Interviewer: The target is the ATP-dependent Clp protease adaptor protein ClpS: MKITYFCIMSVQTQEETYSLEEILAAAKSSNRLILWNDETNTFDHVIECLMKHLQYTEKQAEQIAWKVHTEGKCAILEGSFTEMEVYRKIFKSEGLTVSVE

The starting nanobody, numbered sequentially along its chain, is: QVQLVESGGGMVQPGGSLRLSCAASGFTLSKYYMSWVRRAPGKGPEWVSTITSRTGTTYYADSVKGRFTISRDNAKNTLYLQMNSLKPEDTALYYCARITPSISPGGSYDHWGQGTQVTVSS

The two are predicted to dock like this:
Amino acid sequence: MKITYFCIMSVQTQEETYSLEEILAAAKSSNRLILWNDETNTFDHVIECLMKHLQYTEKQAEQIAWKVHTEGKCAILEGSFTEMEVYRKIFKSEGLTVSVE
Amino acid sequence: QVQLVESGGGMVQPGGSLRLSCAASGFTLSKYYMSWVRRAPGKGPEWVSTITSRTGTTYYADSVKGRFTISRDNAKNTLYLQMNSLKPEDTALYYCARITPSISPGGSYDHWGQGTQVTVSS
């Protein structure tokens, strides 16, 4: 999923101060949201979250859950750092273990 | 109580075919990811195939891909493994296994059958 992060010249956003790390991350062409396995969440919960928040089909969500189960992790979204951080917070609020790289 | 009973094993010549069955009771088969796992003499368990709960999507170990087919019959609450083009290295005790509901690392099975023997020899 790609979102055109082209906020048309809002002056208010220019007043925020960003750390160097945040600036460098935002300049990256691609960042990945990684879903990790864990011992508390169910297959069903993982599948439902993927469908609800990322609009994956049931088959795609089952495939991701299987990869997380067997390989320990799966990249579930790619895009800007800002977008990945929004989704990391959403998935963390669902009790899932996620990271942005 | 959960029970898994495998059947359909036997002796077959290389190139032959067998169909294994796993009758499930005490739970609804289609609500779980289900696997076939095999154990050859003197070796640890080897994952063979998995079928997903919701859509019935199938996965296979590279060693059996194209030769084995996992399937299920929800009305009979039974899991199947169709094995074609059998090789001597397929000789093993074959288990039907239920994957734990948690997303924990692979190989996390909460129930097993007693297994059915498959022997492939000339």

Designer: Every structure and outcome here is a computed view of the interface, not a laboratory measurement.

Interviewer: In the binder's CDR2 loop, T52 rests against target E62 and hydrogen-bonds to it. Is the T52H variant a poorer binder than the starting design?

Designer: Yes, it is predicted to be poorer, so T52 stays. The variant has no reliable placement on the target. Histidine's ring may be too bulky to reproduce threonine's close hydrogen bond.

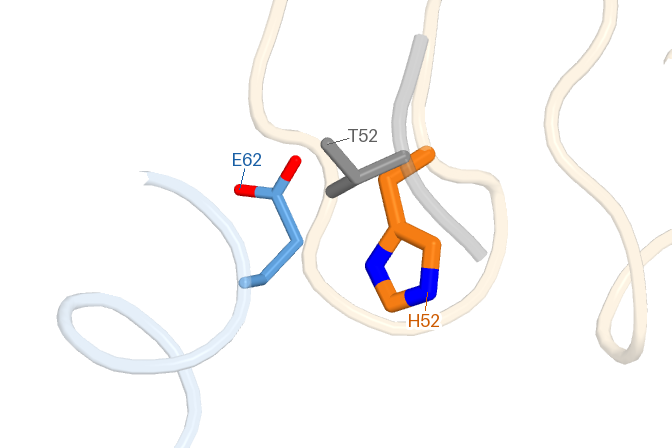
Binder T52H beside target E62, with the old side chain in gray, the new one in orange and the target in blue. Throughout, dashed lines are the polar contacts of just the one model drawn; the discussion ignores those that don't recur across predictions.

Interviewer: Binder R54, also in CDR2, forms salt bridges with target D44, E48 and E58, lies against I47, E58 and E62, and hydrogen-bonds to E62 through its backbone. If I introduce R54Y, does binding go down?

Designer: Yes, predicted binding drops sharply, and no dependable pose emerges. Tyrosine is large but neutral, so it probably cannot satisfy this acidic patch.

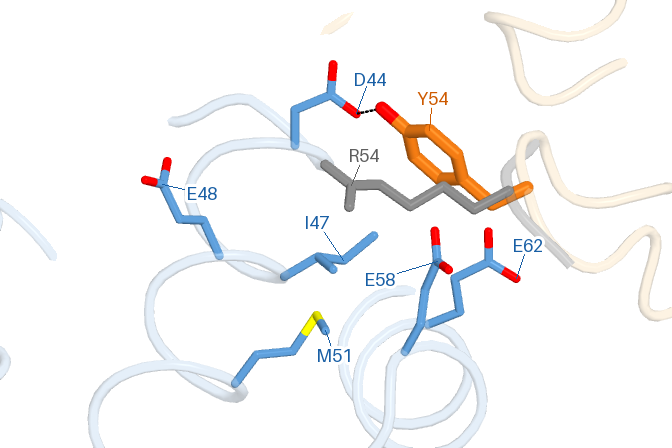
Binder R54Y with target D44, I47, E48, M51, E58 and E62.

Interviewer: Does R54Q, facing those same acids, make the binder stickier?

Designer: No, it is modelled as far less sticky, with uncertain contacts. Glutamine can donate hydrogen bonds, but these seem a poor substitute for salt bridges.

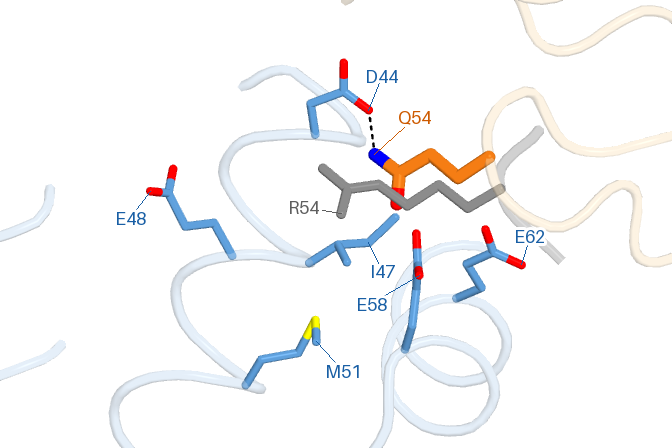
Binder R54Q near target D44, E48 and E58.

Interviewer: The arginine also touches the target's hydrophobic I47. Predict the effect of R54L on complex formation.

Designer: Complex formation is predicted to be strongly disfavored, and the pose is unresolved. Leucine might suit I47, but it offers nothing to the surrounding carboxylates.

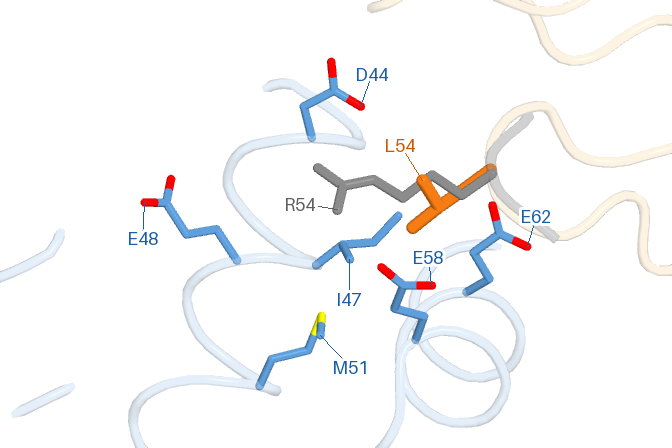
Binder R54L with target I47, M51 and the neighboring acidic residues.

Interviewer: Binder T50 in CDR2 sits against target W66. Is the T50Y variant a poorer binder?

Designer: Yes, it is expected to be much poorer, so the starting design is still the best so far. There is no trustworthy pose to inspect. Aromatic rings can stack on tryptophan, but a space that suits threonine may be too tight for tyrosine.

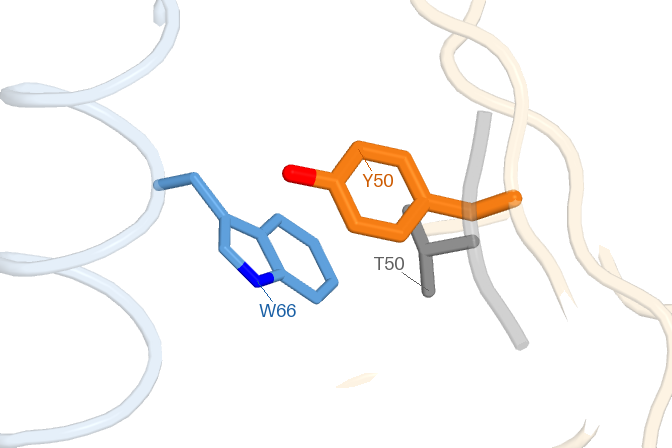
Binder T50Y beside target W66.

Interviewer: In CDR3, binder G106 shares a backbone-to-backbone hydrogen bond with target H69. If I introduce G106S, does binding go down?

Designer: No, predicted binding goes up, and G106S is carried forward. S106 trades that bond for one to target E39. Elsewhere in the loop, S104 gains a hydrogen bond to target E39, S108 gains one to target H69, and P105 meets target D38. The benefit may come from the loop settling differently as well as from the new hydroxyl.

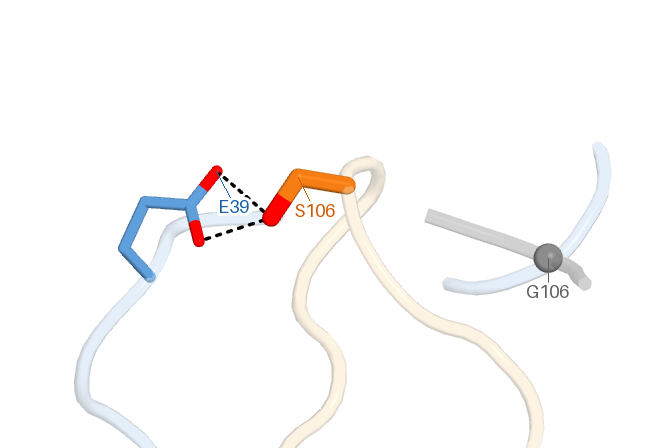
Binder G106S near target E39, with the old binder laid onto the new pose.

Interviewer: With S106 in place, does R54E, at the position paired with target D44, E48 and E58, make the binder stickier?

Designer: No, it is predicted to be far less sticky, with no convincing placement. Glutamate puts a negative charge among negative charges, probably turning attraction into repulsion.

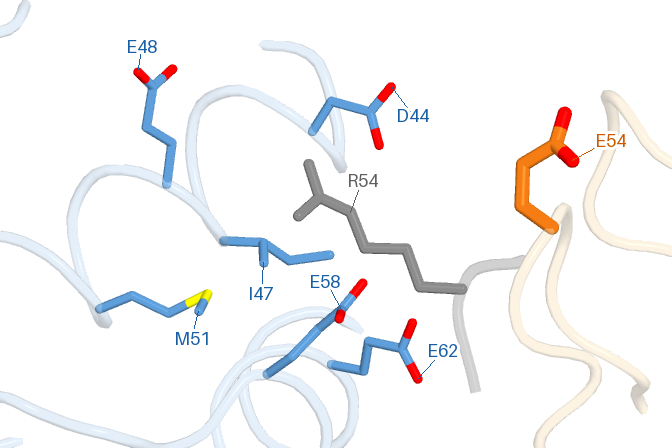
Binder R54E with target D44, E48, E58 and E62.

Interviewer: Binder S102 in CDR3 only grazes the target, along D38 to F43 and at H69. What do you predict for complex formation with S102G?

Designer: It is predicted to be essentially unaffected, and the replacement is not kept. Glycine still brushes target N41, T42, F43 and H69, and the serine side chain apparently contributes little.

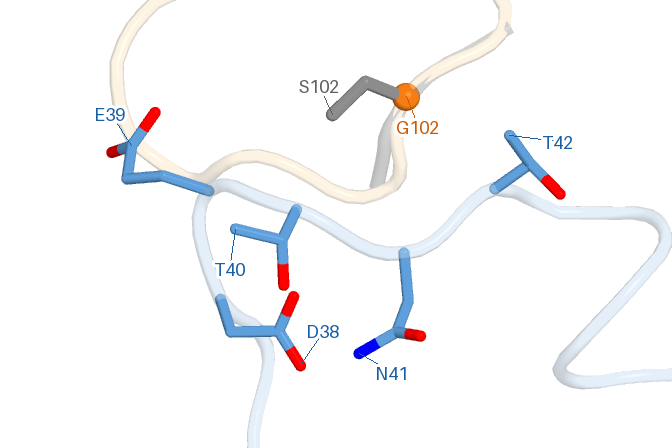
Binder S102G beside target D38, E39, T40, N41 and T42.

Interviewer: R54G removes the side chain that reaches the target's acidic patch. Is this variant a poorer binder than the best design so far?

Designer: Yes, a far poorer one in the prediction, and its contacts cannot be assigned. Glycine cannot form the salt bridges or cover target I47, and it may also loosen CDR2.

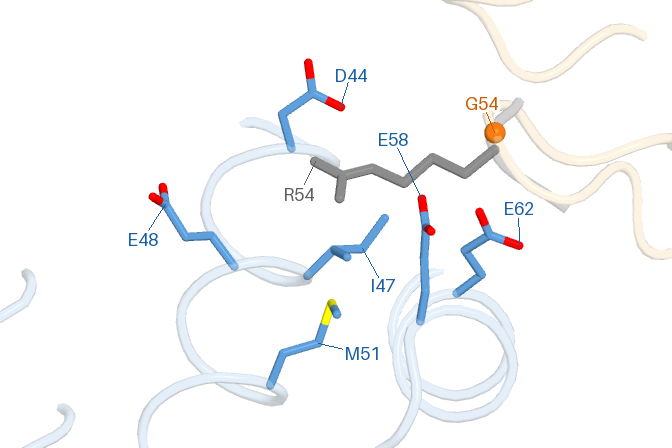
Binder R54G with target D44, I47, E48 and E58.

Interviewer: The backbone of binder P101 in CDR3 hydrogen-bonds to that of target F43. If I introduce P101G, does binding go down?

Designer: Yes, computed binding drops. That bond survives, but binder P105 loses its contact with target D38, and binder S106 and S108 lose their hydrogen bonds to target E39 and H69, respectively. Glycine's flexibility may unsettle the loop farther along.

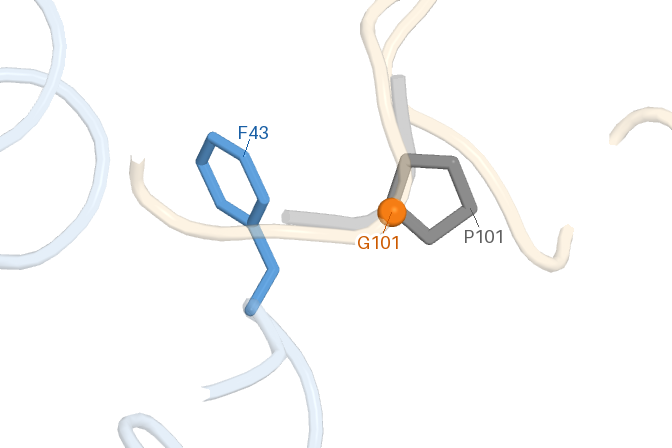
Binder P101G beside target F43.

Interviewer: Binder G56 in CDR2 makes only glancing contact with target E62. Does G56N make the binder stickier?

Designer: No, it is modelled as about equally sticky, so G56 stays. The asparagine finds no lasting partner. Binder Y33 now bonds to target E62 itself in place of its backbone, while binder P105 and S106 lose their links to target D38 and E39. These shifts seem to cost little overall.

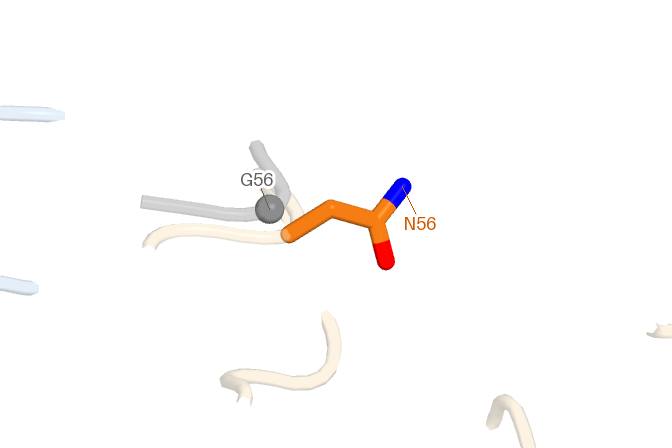
Binder G56N, with no target residue close enough to be drawn.

Interviewer: Binder I103 in CDR3 nestles among target N37, N41, V46 and V68, with a backbone-to-backbone hydrogen bond to N41. Predict the effect of I103S on complex formation.

Designer: It is predicted to be heavily disfavored, leaving no credible pose. Isoleucine appears to plug a partly hydrophobic pocket, and serine is probably too small and polar for that role.

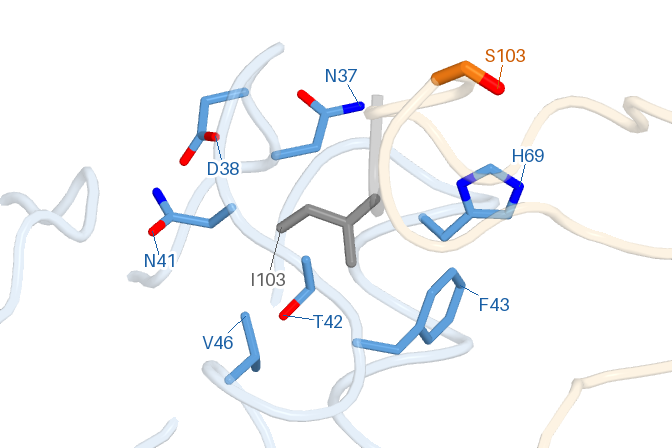
Binder I103S laid onto the earlier design's pose, near target N37, N41, F43 and V46.

Interviewer: In CDR1, binder Y33 lies against target F43, E62 and W66 and hydrogen-bonds to the E62 backbone. Is the Y33N variant a poorer binder than the best design so far?

Designer: No, it is predicted to be a better binder, and Y33N joins G106S. Of those partners, N33 keeps only W66. Binder I99 also loses target F43, binder P105 loses target D38, and binder S106 loses its hydrogen bond to target E39. The contacts do not explain the improvement.

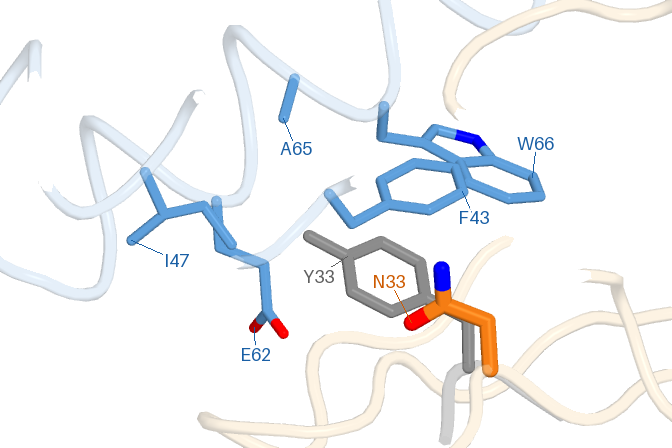
Binder Y33N with target F43, I47, E62, A65 and W66.

Interviewer: In this design, binder P101 still makes its backbone bond with target F43. If I introduce P101S, does binding go down?

Designer: No, it is expected to hold steady, and proline stays. Serine makes the same bond. Taken with P101G, this suggests that the proline ring is dispensable, provided the backbone is not as free as glycine makes it.

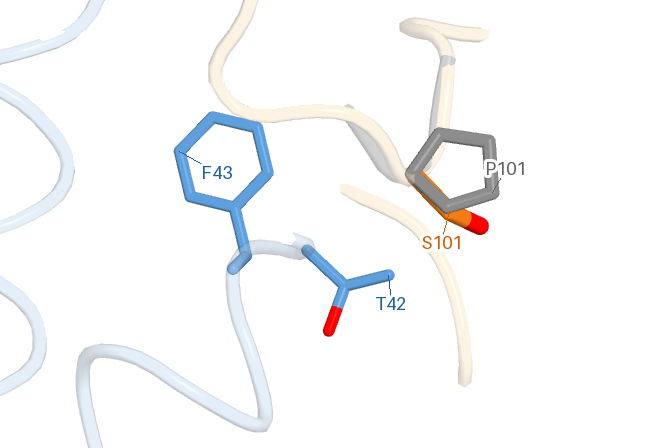
Binder P101S beside target T42 and F43.

Interviewer: Binder S53 in CDR2 hydrogen-bonds through its backbone to target E62. Does S53G make the binder stickier?

Designer: No, it is predicted to be less sticky. G53 loses the bond and only skims E62. Although the bond comes from the backbone, having a side chain may help hold the turn in the shape that presents it.

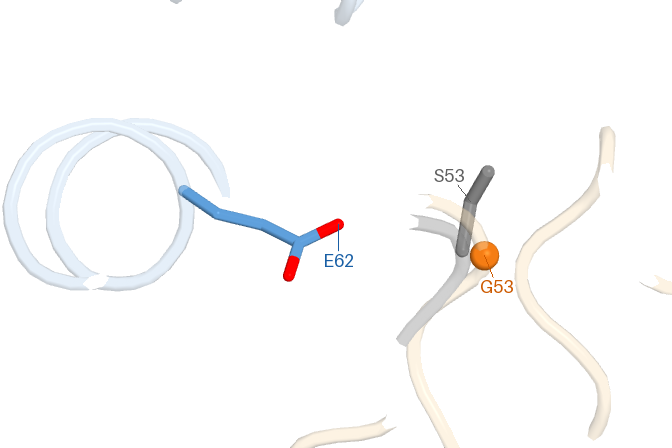
Binder S53G beside target E62.

Interviewer: Nearby, binder T55 touches target E58, K59 and E62, bonding to E62 through both backbone and side chain. What is the prediction for complex formation with T55D?

Designer: It is predicted to be strongly disfavored, with no clear arrangement of the complex. Aspartate could in principle pair with K59, but losing the hydroxyl donor and adding a negative charge beside E58 and E62 probably outweigh that.

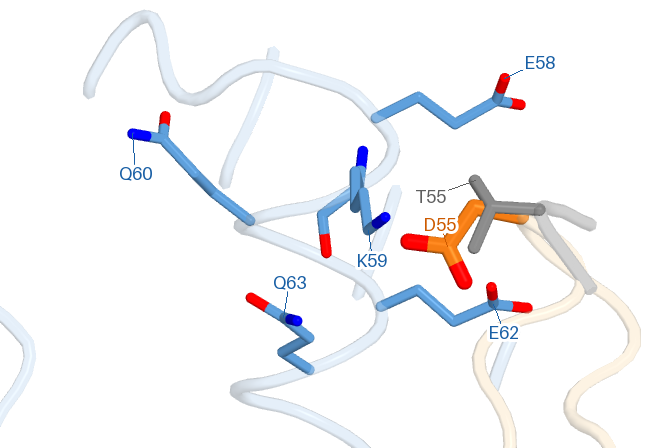
Binder T55D laid onto the earlier design's pose, near target E58, K59 and E62.

Interviewer: Binder I103 now contacts target N37, D38, F43, A65, V68 and H69, with backbone bonds to N41 and H69. Is the I103N variant a poorer binder?

Designer: Yes, it is computed to be far poorer. Asparagine keeps the N41 bond and still touches F43 and H69, but loses the rest. It is closer to isoleucine in size than serine is, which suggests that the pocket needs nonpolar character as well as bulk.

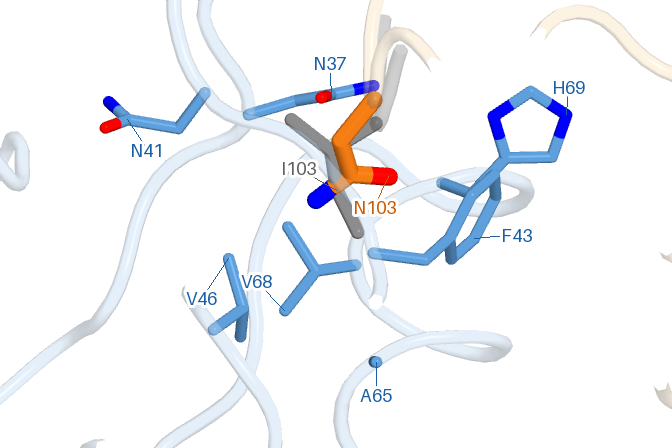
Binder I103N among target N37, N41, F43, V46, A65, V68 and H69.

Interviewer: Binder R54 still forms salt bridges with target D44, E48 and E58. If I introduce R54K, does binding go down?

Designer: Yes, predicted binding drops, though less steeply than with the other replacements here. Lysine keeps the D44 salt bridge, the contacts with target I47 and E58, and the backbone bond to E62, but loses the bridges to E48 and E58. Positive charge seems to help, and arginine's broad guanidinium group probably spans the patch better than lysine's amine.

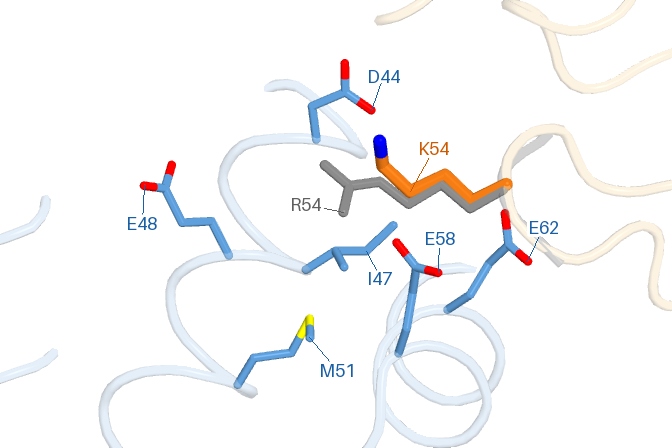
Binder R54K with target D44, I47, E48, E58 and E62.

Interviewer: Binder S102 still makes only light contact with target D38, E39, N41, T42, F43 and H69. Does S102Q make the binder stickier?

Designer: Yes, it is predicted to be stickier, and S102Q is kept. Glutamine settles against target E39 and T40. Its extra length probably lets it cover a surface that serine and glycine are too short to engage.

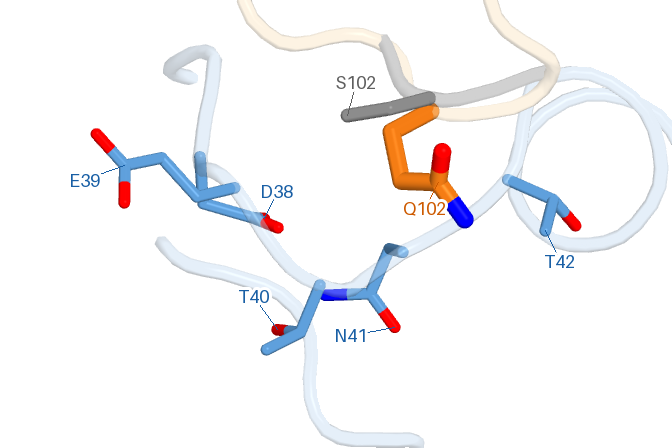
Binder S102Q beside target D38, E39, T40, N41 and T42.

Interviewer: Which design is best overall?

Designer: Y33N+S102Q+G106S, which is predicted to bind far better than the start and has a confidently modelled interface: QVQLVESGGGMVQPGGSLRLSCAASGFTLSKYNMSWVRRAPGKGPEWVSTITSRTGTTYYADSVKGRFTISRDNAKNTLYLQMNSLKPEDTALYYCARITPQISPSGSYDHWGQGTQVTVSS

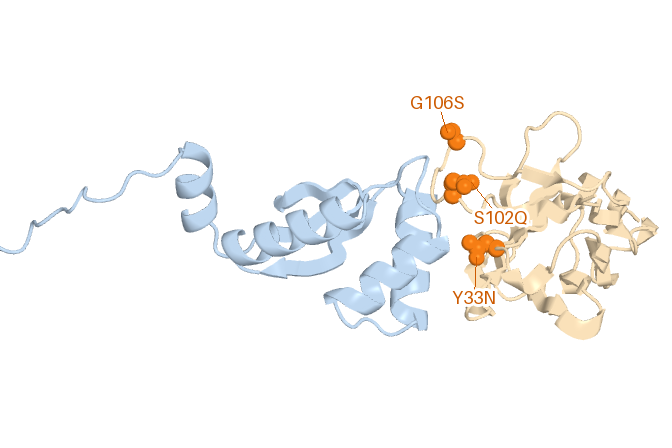
The whole final complex, with the target in pale blue, the binder in pale orange and the side chains that differ from the start as orange spheres.

Interviewer: What does this target want from a binder?

Designer: The predictions favor an arginine at binder position 54, spanning target D44, E48 and E58, and a hydrophobic isoleucine at 103, in the pocket lined by target F43, V46, A65 and V68. They also favor small hydroxyl-bearing residues in CDR2 around target E62, where T52 and T55 offer side-chain hydrogen bonds and positions 53 to 55 offer their backbones. Binder T50, Y59 and I99 cover target W66, though of these only position 50 is varied.

In CDR3, the backbones at 101, 103 and 104 pair with target F43, N41 and D38. Proline or serine serves at 101, and glutamine at 102 reaches target E39 and T40. Asparagine at binder 33 and serine at 106 are favored too, but neither has a steady target contact in the final model, so their roles remain uncertain.

The predictions argue against replacing binder R54, even with lysine, and against acids at 54 or 55, small polar residues at 103, bulky rings at 50 or 52, and glycine at 53 or 101.